The target is a caspase family protein from Brasilonema: MAKKVALLVGVSNYHQQGLSALPSATRDAREMKRVLQHPDIGGFAETDITLLLNPTKDTMADAIYNLFANRSSEDLVLFYFSGHGAKDDNGNLYIAAPATRVSQNKRVLPQSAINASFIKDQMT

The starting antibody Fv, numbered sequentially along each chain, was: VH: EVKLLESGGGLVQPGGSQKLSCAASGFIFSRVWMSWVRQAPGKGLEWIGEINPSGSTTNYTPSLKDKFIISRDNAKNTLYLQMSKVRSEDTALYYCAREFKLILEYWGQGTTLTVSS VL: DIVMTQAAFSNPVTLGTSASISCRSSKSVVKSDGETYLYWYLQKPGQSPQLLIYQLDIQFSGVPDRFSSSGSGTDFTLRISRVEAEDVGVYYCAQGVDGILTFGGGTKLEIK

Structure prediction before any mutation:
């Protein structure tokens, strides 16, 4: 049976200097949940939508992995993120978690964030 | 565009009955919950109740439960509010609204019921 | 039974300044899912009500960001930054935590 599944992540609170609070990010993720589960709009089953507000990096990475795991080619898989992005010294893009650290030059400490390439790898 | 148009108001004597209608367009009516809300002249809003997409389940404000019956005809895209034994305090503007989990997203213009001796 | 209490009038405000409208519930409107089942509606003069905010602080589609809401499980505030003439009307809070939608008495926004 084909399924529609979604992971919605909003990060509004940033613990470290260099990344400002984004109060709208968690509200936007919660509004996206309403849109997706609305029977006249998205039509997702509520149990097929995972909403994470201010998750740790590790919680977010696990959820991204599980979102794509064991899916058929007929499934609709949606990942939504609202929050800060940051780059490392090589220009690689990362999505930031609440404890993500950045340098004075606004460069991410890679271990503190999720590399966009990790997300791409899960889609294959 | 979501459109909701109430009708069937007017003058009713105390103890009488009335049935209000709400014509819906601009969305798939049979997929959504619907609500009725009323507003007495110069007063606030009072939720009457709701009905699920199939029409099999209704919920009401407890104090109003025996006075109102909410129904729907999905073939006609129409919501109904049946009232019985009306009293002067039932004089109000009656609104229908499209609902998601008690969120009243879009409201009609309302239809006025006047109960007078 | 959950009672939602609002003052009938706000403190008068000058156009372009901020306004605050308070709402208090007799019981917590927070469910075990962590969501706060609080809503704000605006009824402009001669119009039907319109949804502004749901689940405490989420603006409904098309609602300007100058409308915001915050609060705890029983005490809530709607804030309107840079009040405009078109913001005149009655503001209703409502709760839905117990499966019944309950409105407050409404607060009329006064300008001047």
């Amino acid at each position: 049976m084909a399924k529609k599944v979604a992971l919605l992540v909003g990060v509004s609170n940033y613990h470290q200097q260099g990344l400002s609070a984004l109060p709208s990010a968690t509200r936007d993720a919660r509004e996206m949940k309403r849109v997706l589960q609305h029977p006249d709009i998205g039509g997702f089953a509520e149990t097929d939508i995972t909403l994470l507000l201010n998750p740790t990096k590790d919680t977010m990475a696990d959820a991204i992995y599980n979102l794509f795991a064991n899916r058929s080619s007929e499934d609709l898989v949606l990942f939504y993120f609202s929050g800060h992005g940051a780059k490392d010294d090589n220009g690689n893009l990362y999505i930031a978690a609440p404890a993500t650290r950045v340098s004075q030059n606004k460069r991410v400490l890679p271990q503190s964030a999720i590399n966009a390439s990790f997300i791409k790898d899960q889609m294959t | 565009e979501v459109k909701l148009l109430e009708s069937g108001g007017g003058l009713v004597q105390p103890g009488g009955s009335q049935k209000l209608s709400c014509a819906a367009s601009g969305f798939i009516f049979s997929r959504v919950w619907m609500s009725w809300v009323r507003q007495a002249p110069g007063k606030g809003l009072e939720w009457i109740g709701e009905i699920n997409p199939s029409g099999s389940t209704t919920n009401y404000t407890p104090s109003l439960k025996d006075k109102f019956i909410i129904s729907r005809d999905n073939a006609k895209n129409t919501l109904y509010l049946q009232m019985s034994k009306v009293r002067s305090e039932d004089t109000a503007l009656y609104y229908c609204a499209r609902e998601f989990k008690l969120i009243l997203e879009y409201w009609g213009q309302g239809t006025t019921l006047t109960v007078s001796s | 039974d959950i009672v939602m209490t609002q003052a009938a009038f706000s403190n008068p405000v000058t156009l372009g300044t901020s306004a605050s409208i308070s709402c208090r519930s007799s019981k917590s409107v927070v469910k075990s899912d962590g969501e706060t089942y609080l809503y704000w509606y605006l009824q402009k003069p001669g119009q039907s009500p319109q949804l502004l905010i749901y689940q405490l602080d989420i603006q409904f589609s098309g609602v300007p960001d100058r409308f915001s809401s915050s609060g705890s499980g029983t005490d809530f505030t709607l804030r309107i930054s840079r009040v405009e003439a078109e913001d005149v009307g009655v503001y209703y809070c409502a709760q839905g935590v117990d499966g019944i939608l309950t409105f407050g008495g409404g607060t009329k926004l006064e300008i001047k």

All structures and outcomes here are model predictions, not experimental measurements.

## Step 1: heavy I28V

Heavy Ile28, in CDR-H1, made a backbone hydrogen bond to target Asp40. With I28V, the binder was predicted to bind about as before, so the starting design remained the running best. Valine kept the bond, which presumably did not depend on side-chain length.

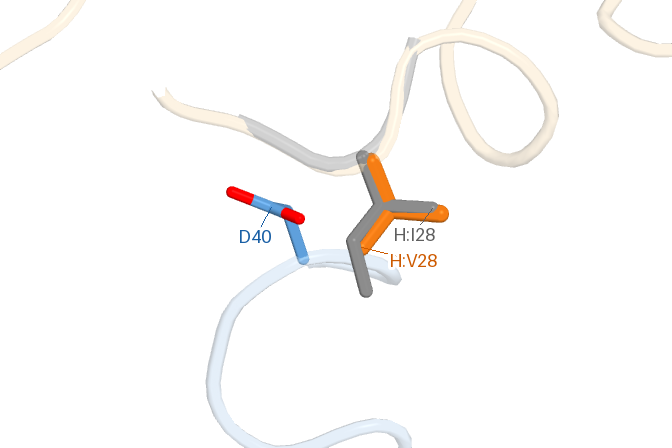
Heavy I28V beside target Asp40, with the old side chain gray, the new one orange and the target blue. Here and below, any dashes link polar atoms that lie close in one sampled model; only those that persist from model to model count as bonds in the text.

## Step 2: heavy I28T

I28T put a polar residue at the same contact with target Asp40. According to the prediction, it made the binder better at holding the target, and it became the running best. Threonine kept the backbone bond and added another hydrogen bond to Asp40, probably through its hydroxyl. That apparently outweighed the loss of a hydrogen bond between light Tyr54 and target Glu31.

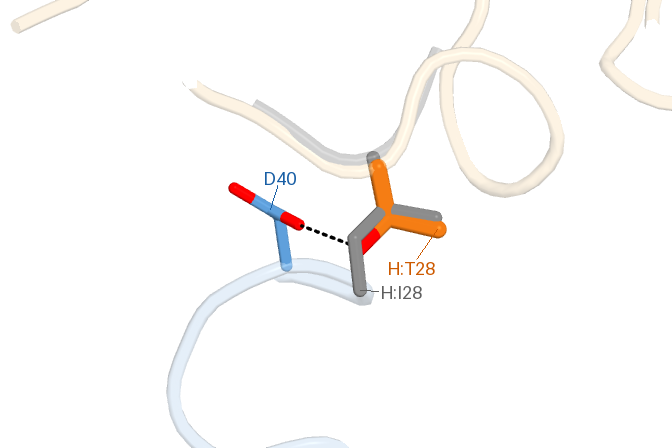
Heavy I28T beside target Asp40.

## Step 3: heavy R31Y/F100D/E105D, light E35N

Heavy Arg31 lay against target Pro39, and heavy Phe100 against target Arg34, Gln37, His38 and Pro39. Heavy Glu105 formed a salt bridge with Arg34 and a hydrogen bond with His38, while light Glu35 paired with target Arg30. With all four mutated, the binder's predicted rank fell far below the running best. No reliable pose emerged, and the step could not single out a cause.

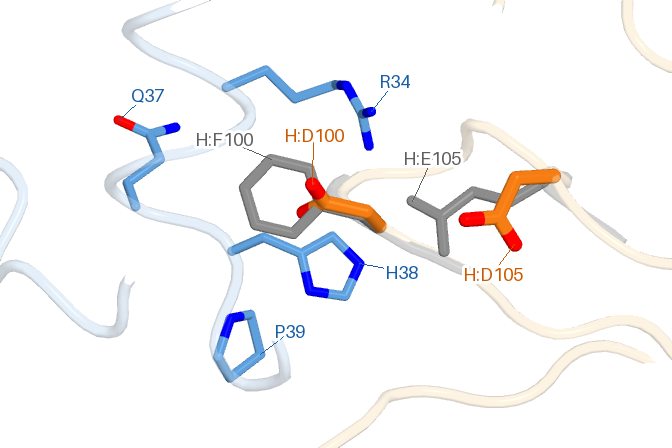
Heavy F100D/E105D laid onto the earlier pose, with target Arg34, Gln37, His38 and Pro39.

## Step 4: heavy E105R

E105R reversed the charge of the CDR-H3 residue facing target Arg34 and His38. The binder was expected to bind far less avidly, and it could not be placed with confidence. Attraction to Arg34 had probably become repulsion.

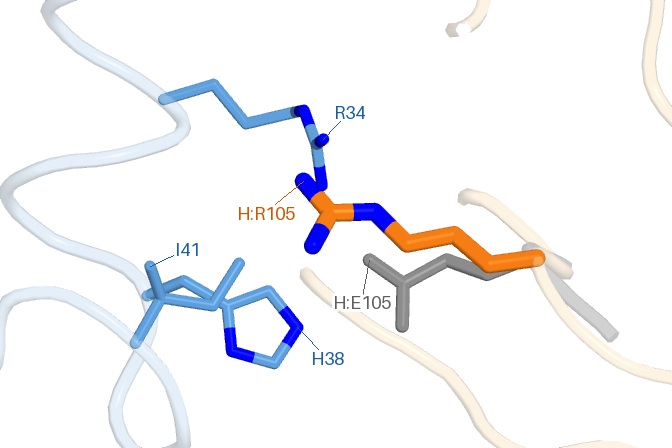
Heavy E105R laid onto the earlier pose, with target Arg34, His38 and Ile41.

## Step 5: heavy F100G

F100G removed the CDR-H3 ring that covered target Arg34, Gln37, His38 and Pro39. In the prediction, this made the binder far worse at holding the target. Its position became uncertain, plausibly because glycine left that surface bare and loosened the loop.

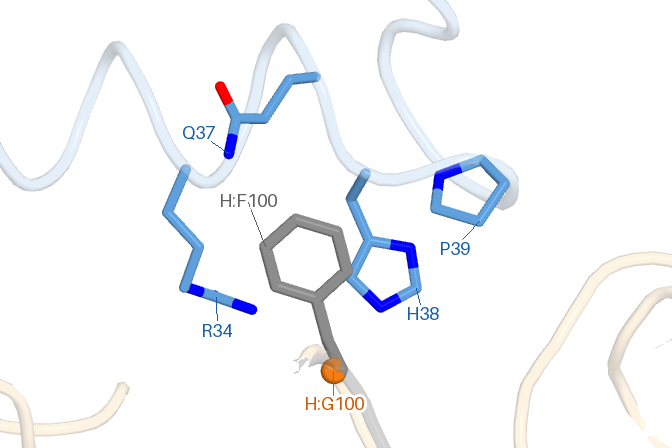
Heavy F100G laid onto the earlier pose, with target Arg34, Gln37, His38 and Pro39.

## Step 6: light I58F

Light Ile58, in CDR-L2, rested on Arg30 and Glu31 of a target helix. With I58F, the modelled binder ranked below the running best. Phenylalanine also reached target Arg27, and nearby residues gained contacts. However, heavy Thr28 and light Gln55 lost their backbone bonds to the target, and heavy Arg31 left target Pro39. The bulky ring may have shifted the whole interface.

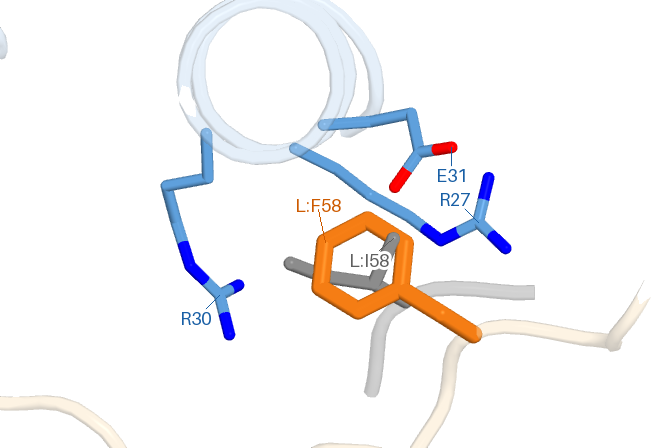
Light I58F with target Arg27, Arg30 and Glu31.

## Step 7: light Q59R

Light Gln59, also in CDR-L2, only grazed target Glu31. With Q59R, the binder was predicted to bind less avidly. Arginine found no lasting partner, and its charge may have been unwelcome near this arginine-rich helix.

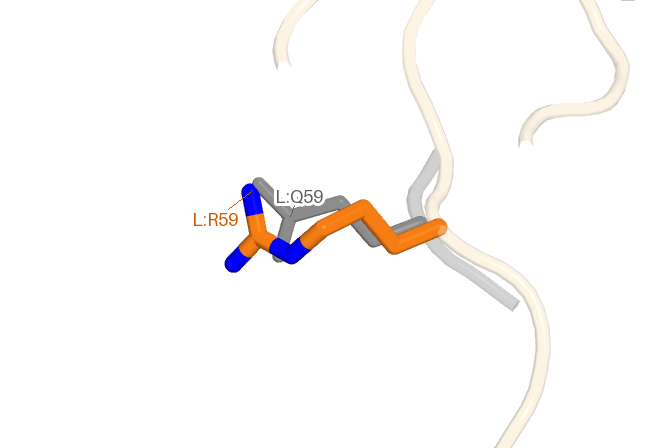
Light Q59R, with no target residue close enough to draw.

## Step 8: heavy F27I/R31D/F100Y, light D57E

Heavy Phe27 brushed target Asp40, while heavy Arg31 and Phe100 shared the patch around target Pro39. Light Asp57 touched target Arg27 and formed a salt bridge with Arg30. According to the prediction, these mutations made the binder far worse at holding the target. Without a dependable pose, contacts could not explain why.

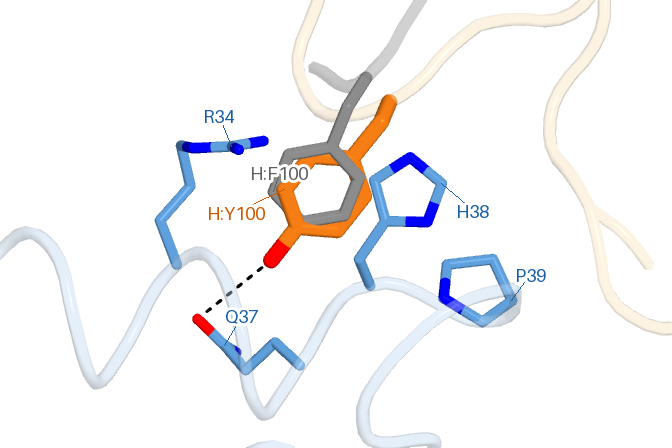
Heavy F100Y with target Arg34, Gln37, His38 and Pro39.

## Step 9: heavy F100W

F100W enlarged the ring lying on target Arg34, Gln37, His38 and Pro39. The binder's computed rank was far below the running best, and no clear pose was found. Since glycine had also fared badly, the site probably needed a close match in size and shape.

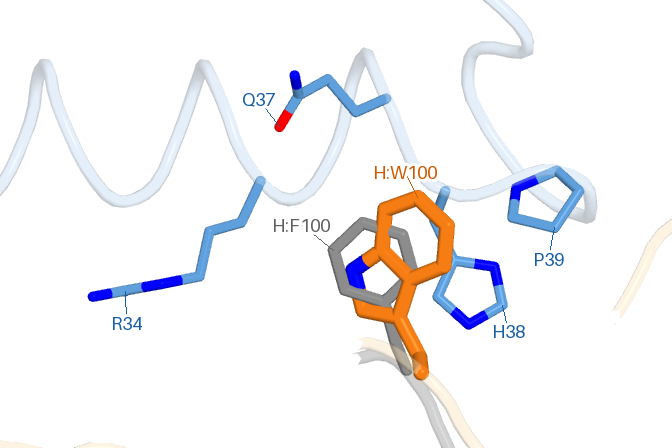
Heavy F100W with target Arg34, Gln37, His38 and Pro39.

## Step 10: heavy R31Y

R31Y, now alone, replaced the CDR-H1 arginine resting on target Pro39. The binder was expected to bind far less avidly, and its placement was unresolved. Arginine's flexibility, or its charge near target Asp40, may have mattered. This mutation could have sufficed for the drop in step 3, although that does not clear the others.

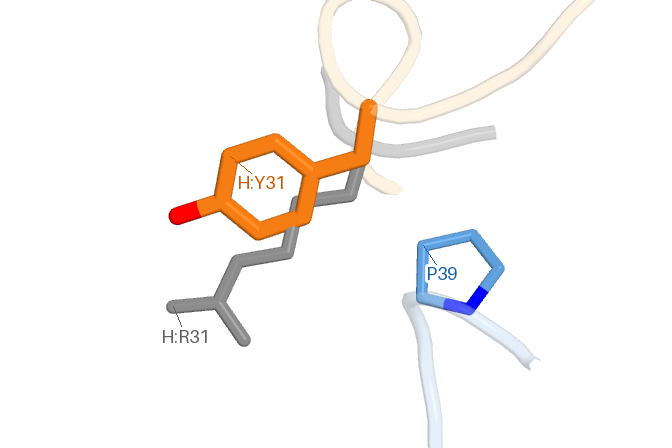
Heavy R31Y beside target Pro39.

## Step 11: light I58L

I58L moved the branch point of the side chain touching target Arg30 and Glu31. In the prediction, it made the binder better at holding the target, and it joined heavy I28T in the running best. Leucine kept those contacts and reached target Arg27, while light Phe60 settled against target Arg34. Phenylalanine at position 58 had reached Arg27 too, so leucine's advantage probably lay in fitting without displacing other contacts.

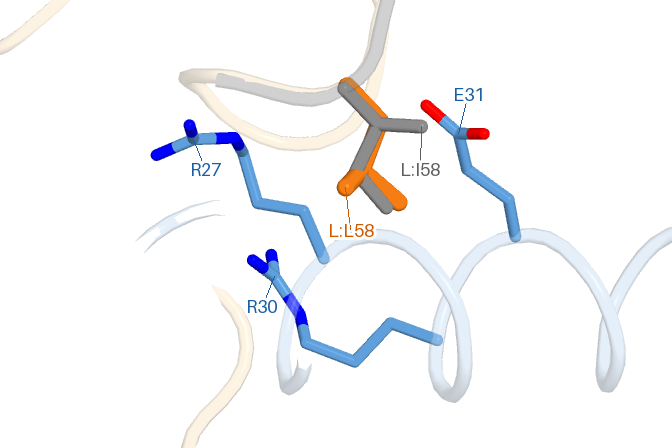
Light I58L with target Arg27, Arg30 and Glu31.

## Step 12: light Y54Q

Light Tyr54, a framework residue, lay against target Arg34 and hydrogen-bonded to it. With Y54Q, the modelled binder ranked below the running best. Glutamine kept both interactions, but packing was lost between heavy Arg31 and target Pro39, light Leu58 and target Glu31, and light Phe60 and target Arg34. The ring may have braced the wider interface.

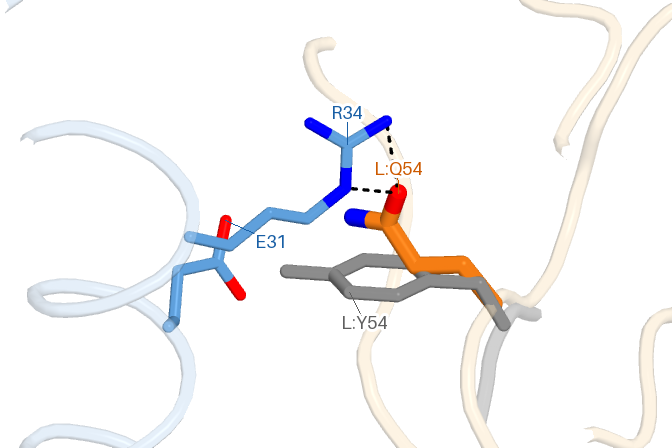
Light Y54Q with target Glu31 and Arg34.

## Step 13: heavy F27H/F100L, light Y54D/Q59K

Heavy Phe100 and light Tyr54 both pressed against target Arg34, whereas heavy Phe27 and light Gln59 only skimmed target Asp40 and Glu31, respectively. With these mutations, the binder was predicted to bind far less avidly. No trustworthy pose resulted. Losing both rings at Arg34 was a plausible cause, though not an isolated one.

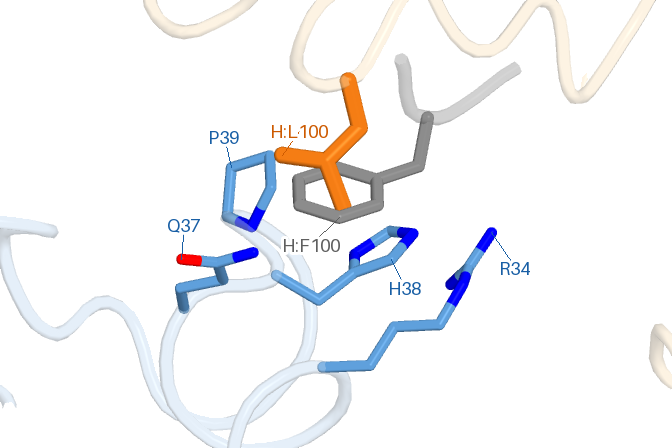
Heavy F100L with target Arg34, Gln37, His38 and Pro39.

## Step 14: heavy R31M/E105W, light D57E/Q59Y

Heavy Arg31 met target Pro39, and heavy Glu105 engaged target Arg34 and His38. Light Asp57 met target Arg27 and Arg30, and light Gln59 grazed target Glu31. According to the prediction, the mutations made the binder far worse at holding the target. The pose was uncertain. Removing the acid at heavy 105 may have contributed, as in step 4.

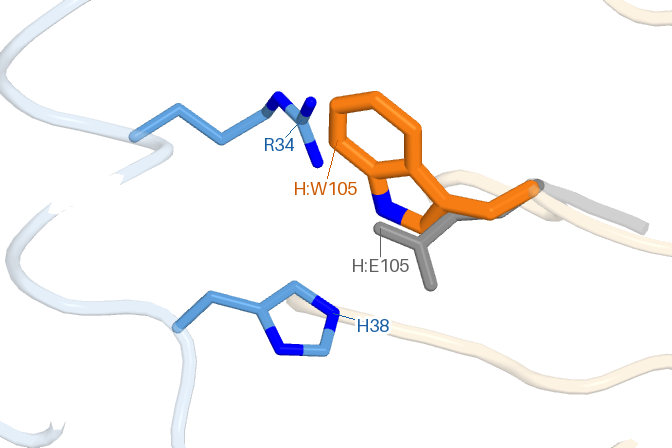
Heavy E105W laid onto the earlier pose, with target Arg34 and His38.

## Step 15: light Y54D

Y54D alone swapped the ring on target Arg34 for a short acid. The binder's predicted rank was far below the running best, with no settled pose. Although its charge complements arginine, aspartate probably supplied even less of tyrosine's reach and packing than glutamine had.

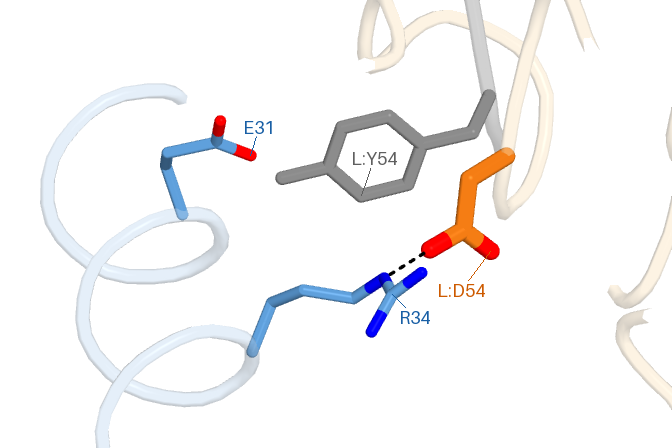
Light Y54D with target Glu31 and Arg34.

## Step 16: heavy T28H/N52D, light V29L/V97I

Heavy Thr28 hydrogen-bonded to target Asp40, while heavy Asn52 (CDR-H2), light Val29 (CDR-L1) and light Val97 (CDR-L3) had no persistent target contact. With these mutations, the binder was expected to bind more avidly, and all four entered the running best.

Heavy His28 lost the backbone bond but hydrogen-bonded to Asp40 and lay against it, and heavy Arg31 gained a salt bridge to the same aspartate. The other new residues still made no regular contact. The gain may have arisen around Asp40, but no single mutation could be credited.

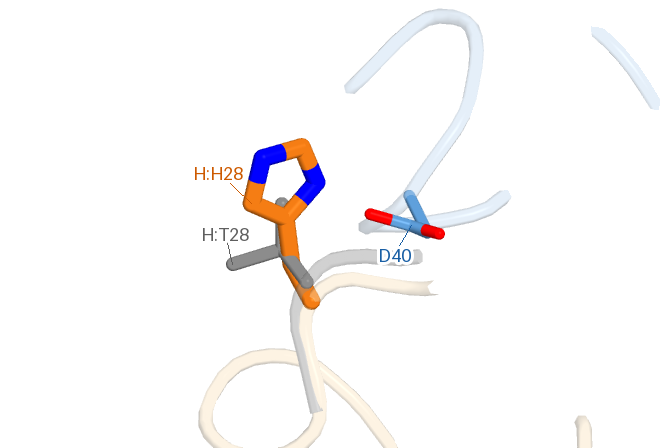
Heavy T28H beside target Asp40.

## Step 17: heavy R98D

Heavy Arg98, in CDR-H3, formed a salt bridge with target Asp40 but sat near the like-charged target Arg34. In the prediction, R98D made the binder far worse at holding the target. Aspartate made no stable contact, so losing the bridge apparently cost more than any relief from repulsion.

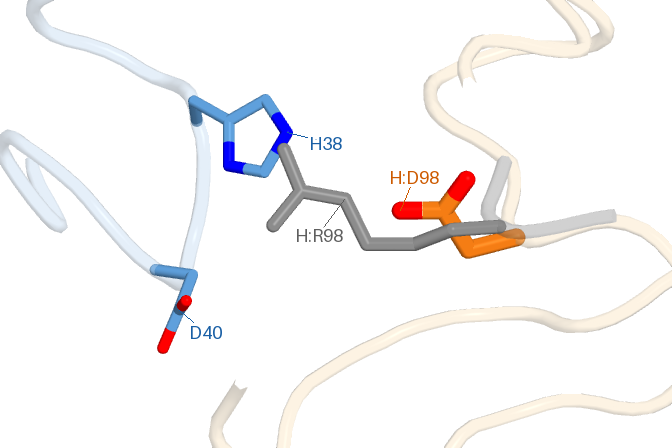
Heavy R98D with target His38 and Asp40.

## The resulting design

The best design, from step 16, carried heavy I28H/N52D and light V29L/I58L/V97I. It was predicted to bind far better than the starting design, with moderate confidence in its interface.

Its sequence was: VH: EVKLLESGGGLVQPGGSQKLSCAASGFHFSRVWMSWVRQAPGKGLEWIGEIDPSGSTTNYTPSLKDKFIISRDNAKNTLYLQMSKVRSEDTALYYCAREFKLILEYWGQGTTLTVSS VL: DIVMTQAAFSNPVTLGTSASISCRSSKSLVKSDGETYLYWYLQKPGQSPQLLIYQLDLQFSGVPDRFSSSGSGTDFTLRISRVEAEDVGVYYCAQGIDGILTFGGGTKLEIK

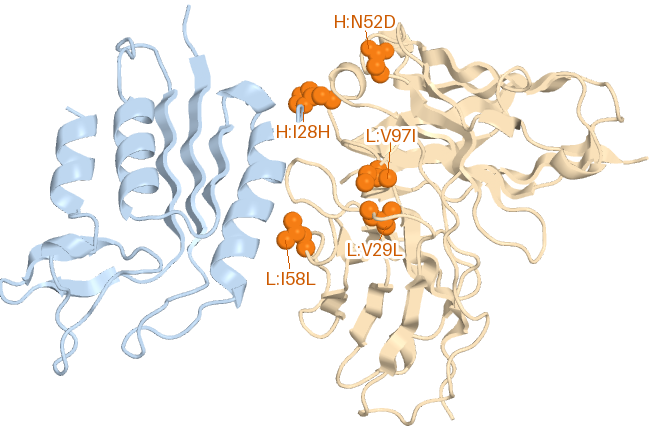
The final complex, with the target pale blue, the binder pale orange and side chains that differ from the start as orange spheres.

## What the predictions favored

At the target's loop, the predictions favored surrounding Asp40 with a hydrogen-bonding side chain at heavy 28 and arginines at heavy 31 and 98. They preferred phenylalanine at heavy 100 to cover target Arg34, Gln37, His38 and Pro39.

Along the target's helix, they favored an acid at heavy 105 and tyrosine at light 54 for Arg34, and leucine at light 58 for Arg27, Arg30 and Glu31. Salt bridges from light Glu35 and Asp57 to target Arg30, and from heavy Lys101 to target Glu46, persisted but were never tested alone.

The predictions argued against reversing charge at heavy 98 or 105, glycine or tryptophan at heavy 100, tyrosine at heavy 31, smaller polar residues at light 54, phenylalanine at light 58 and arginine at light 59. Predicted gains came from keeping the central rings and salt bridges while refining the positions around them.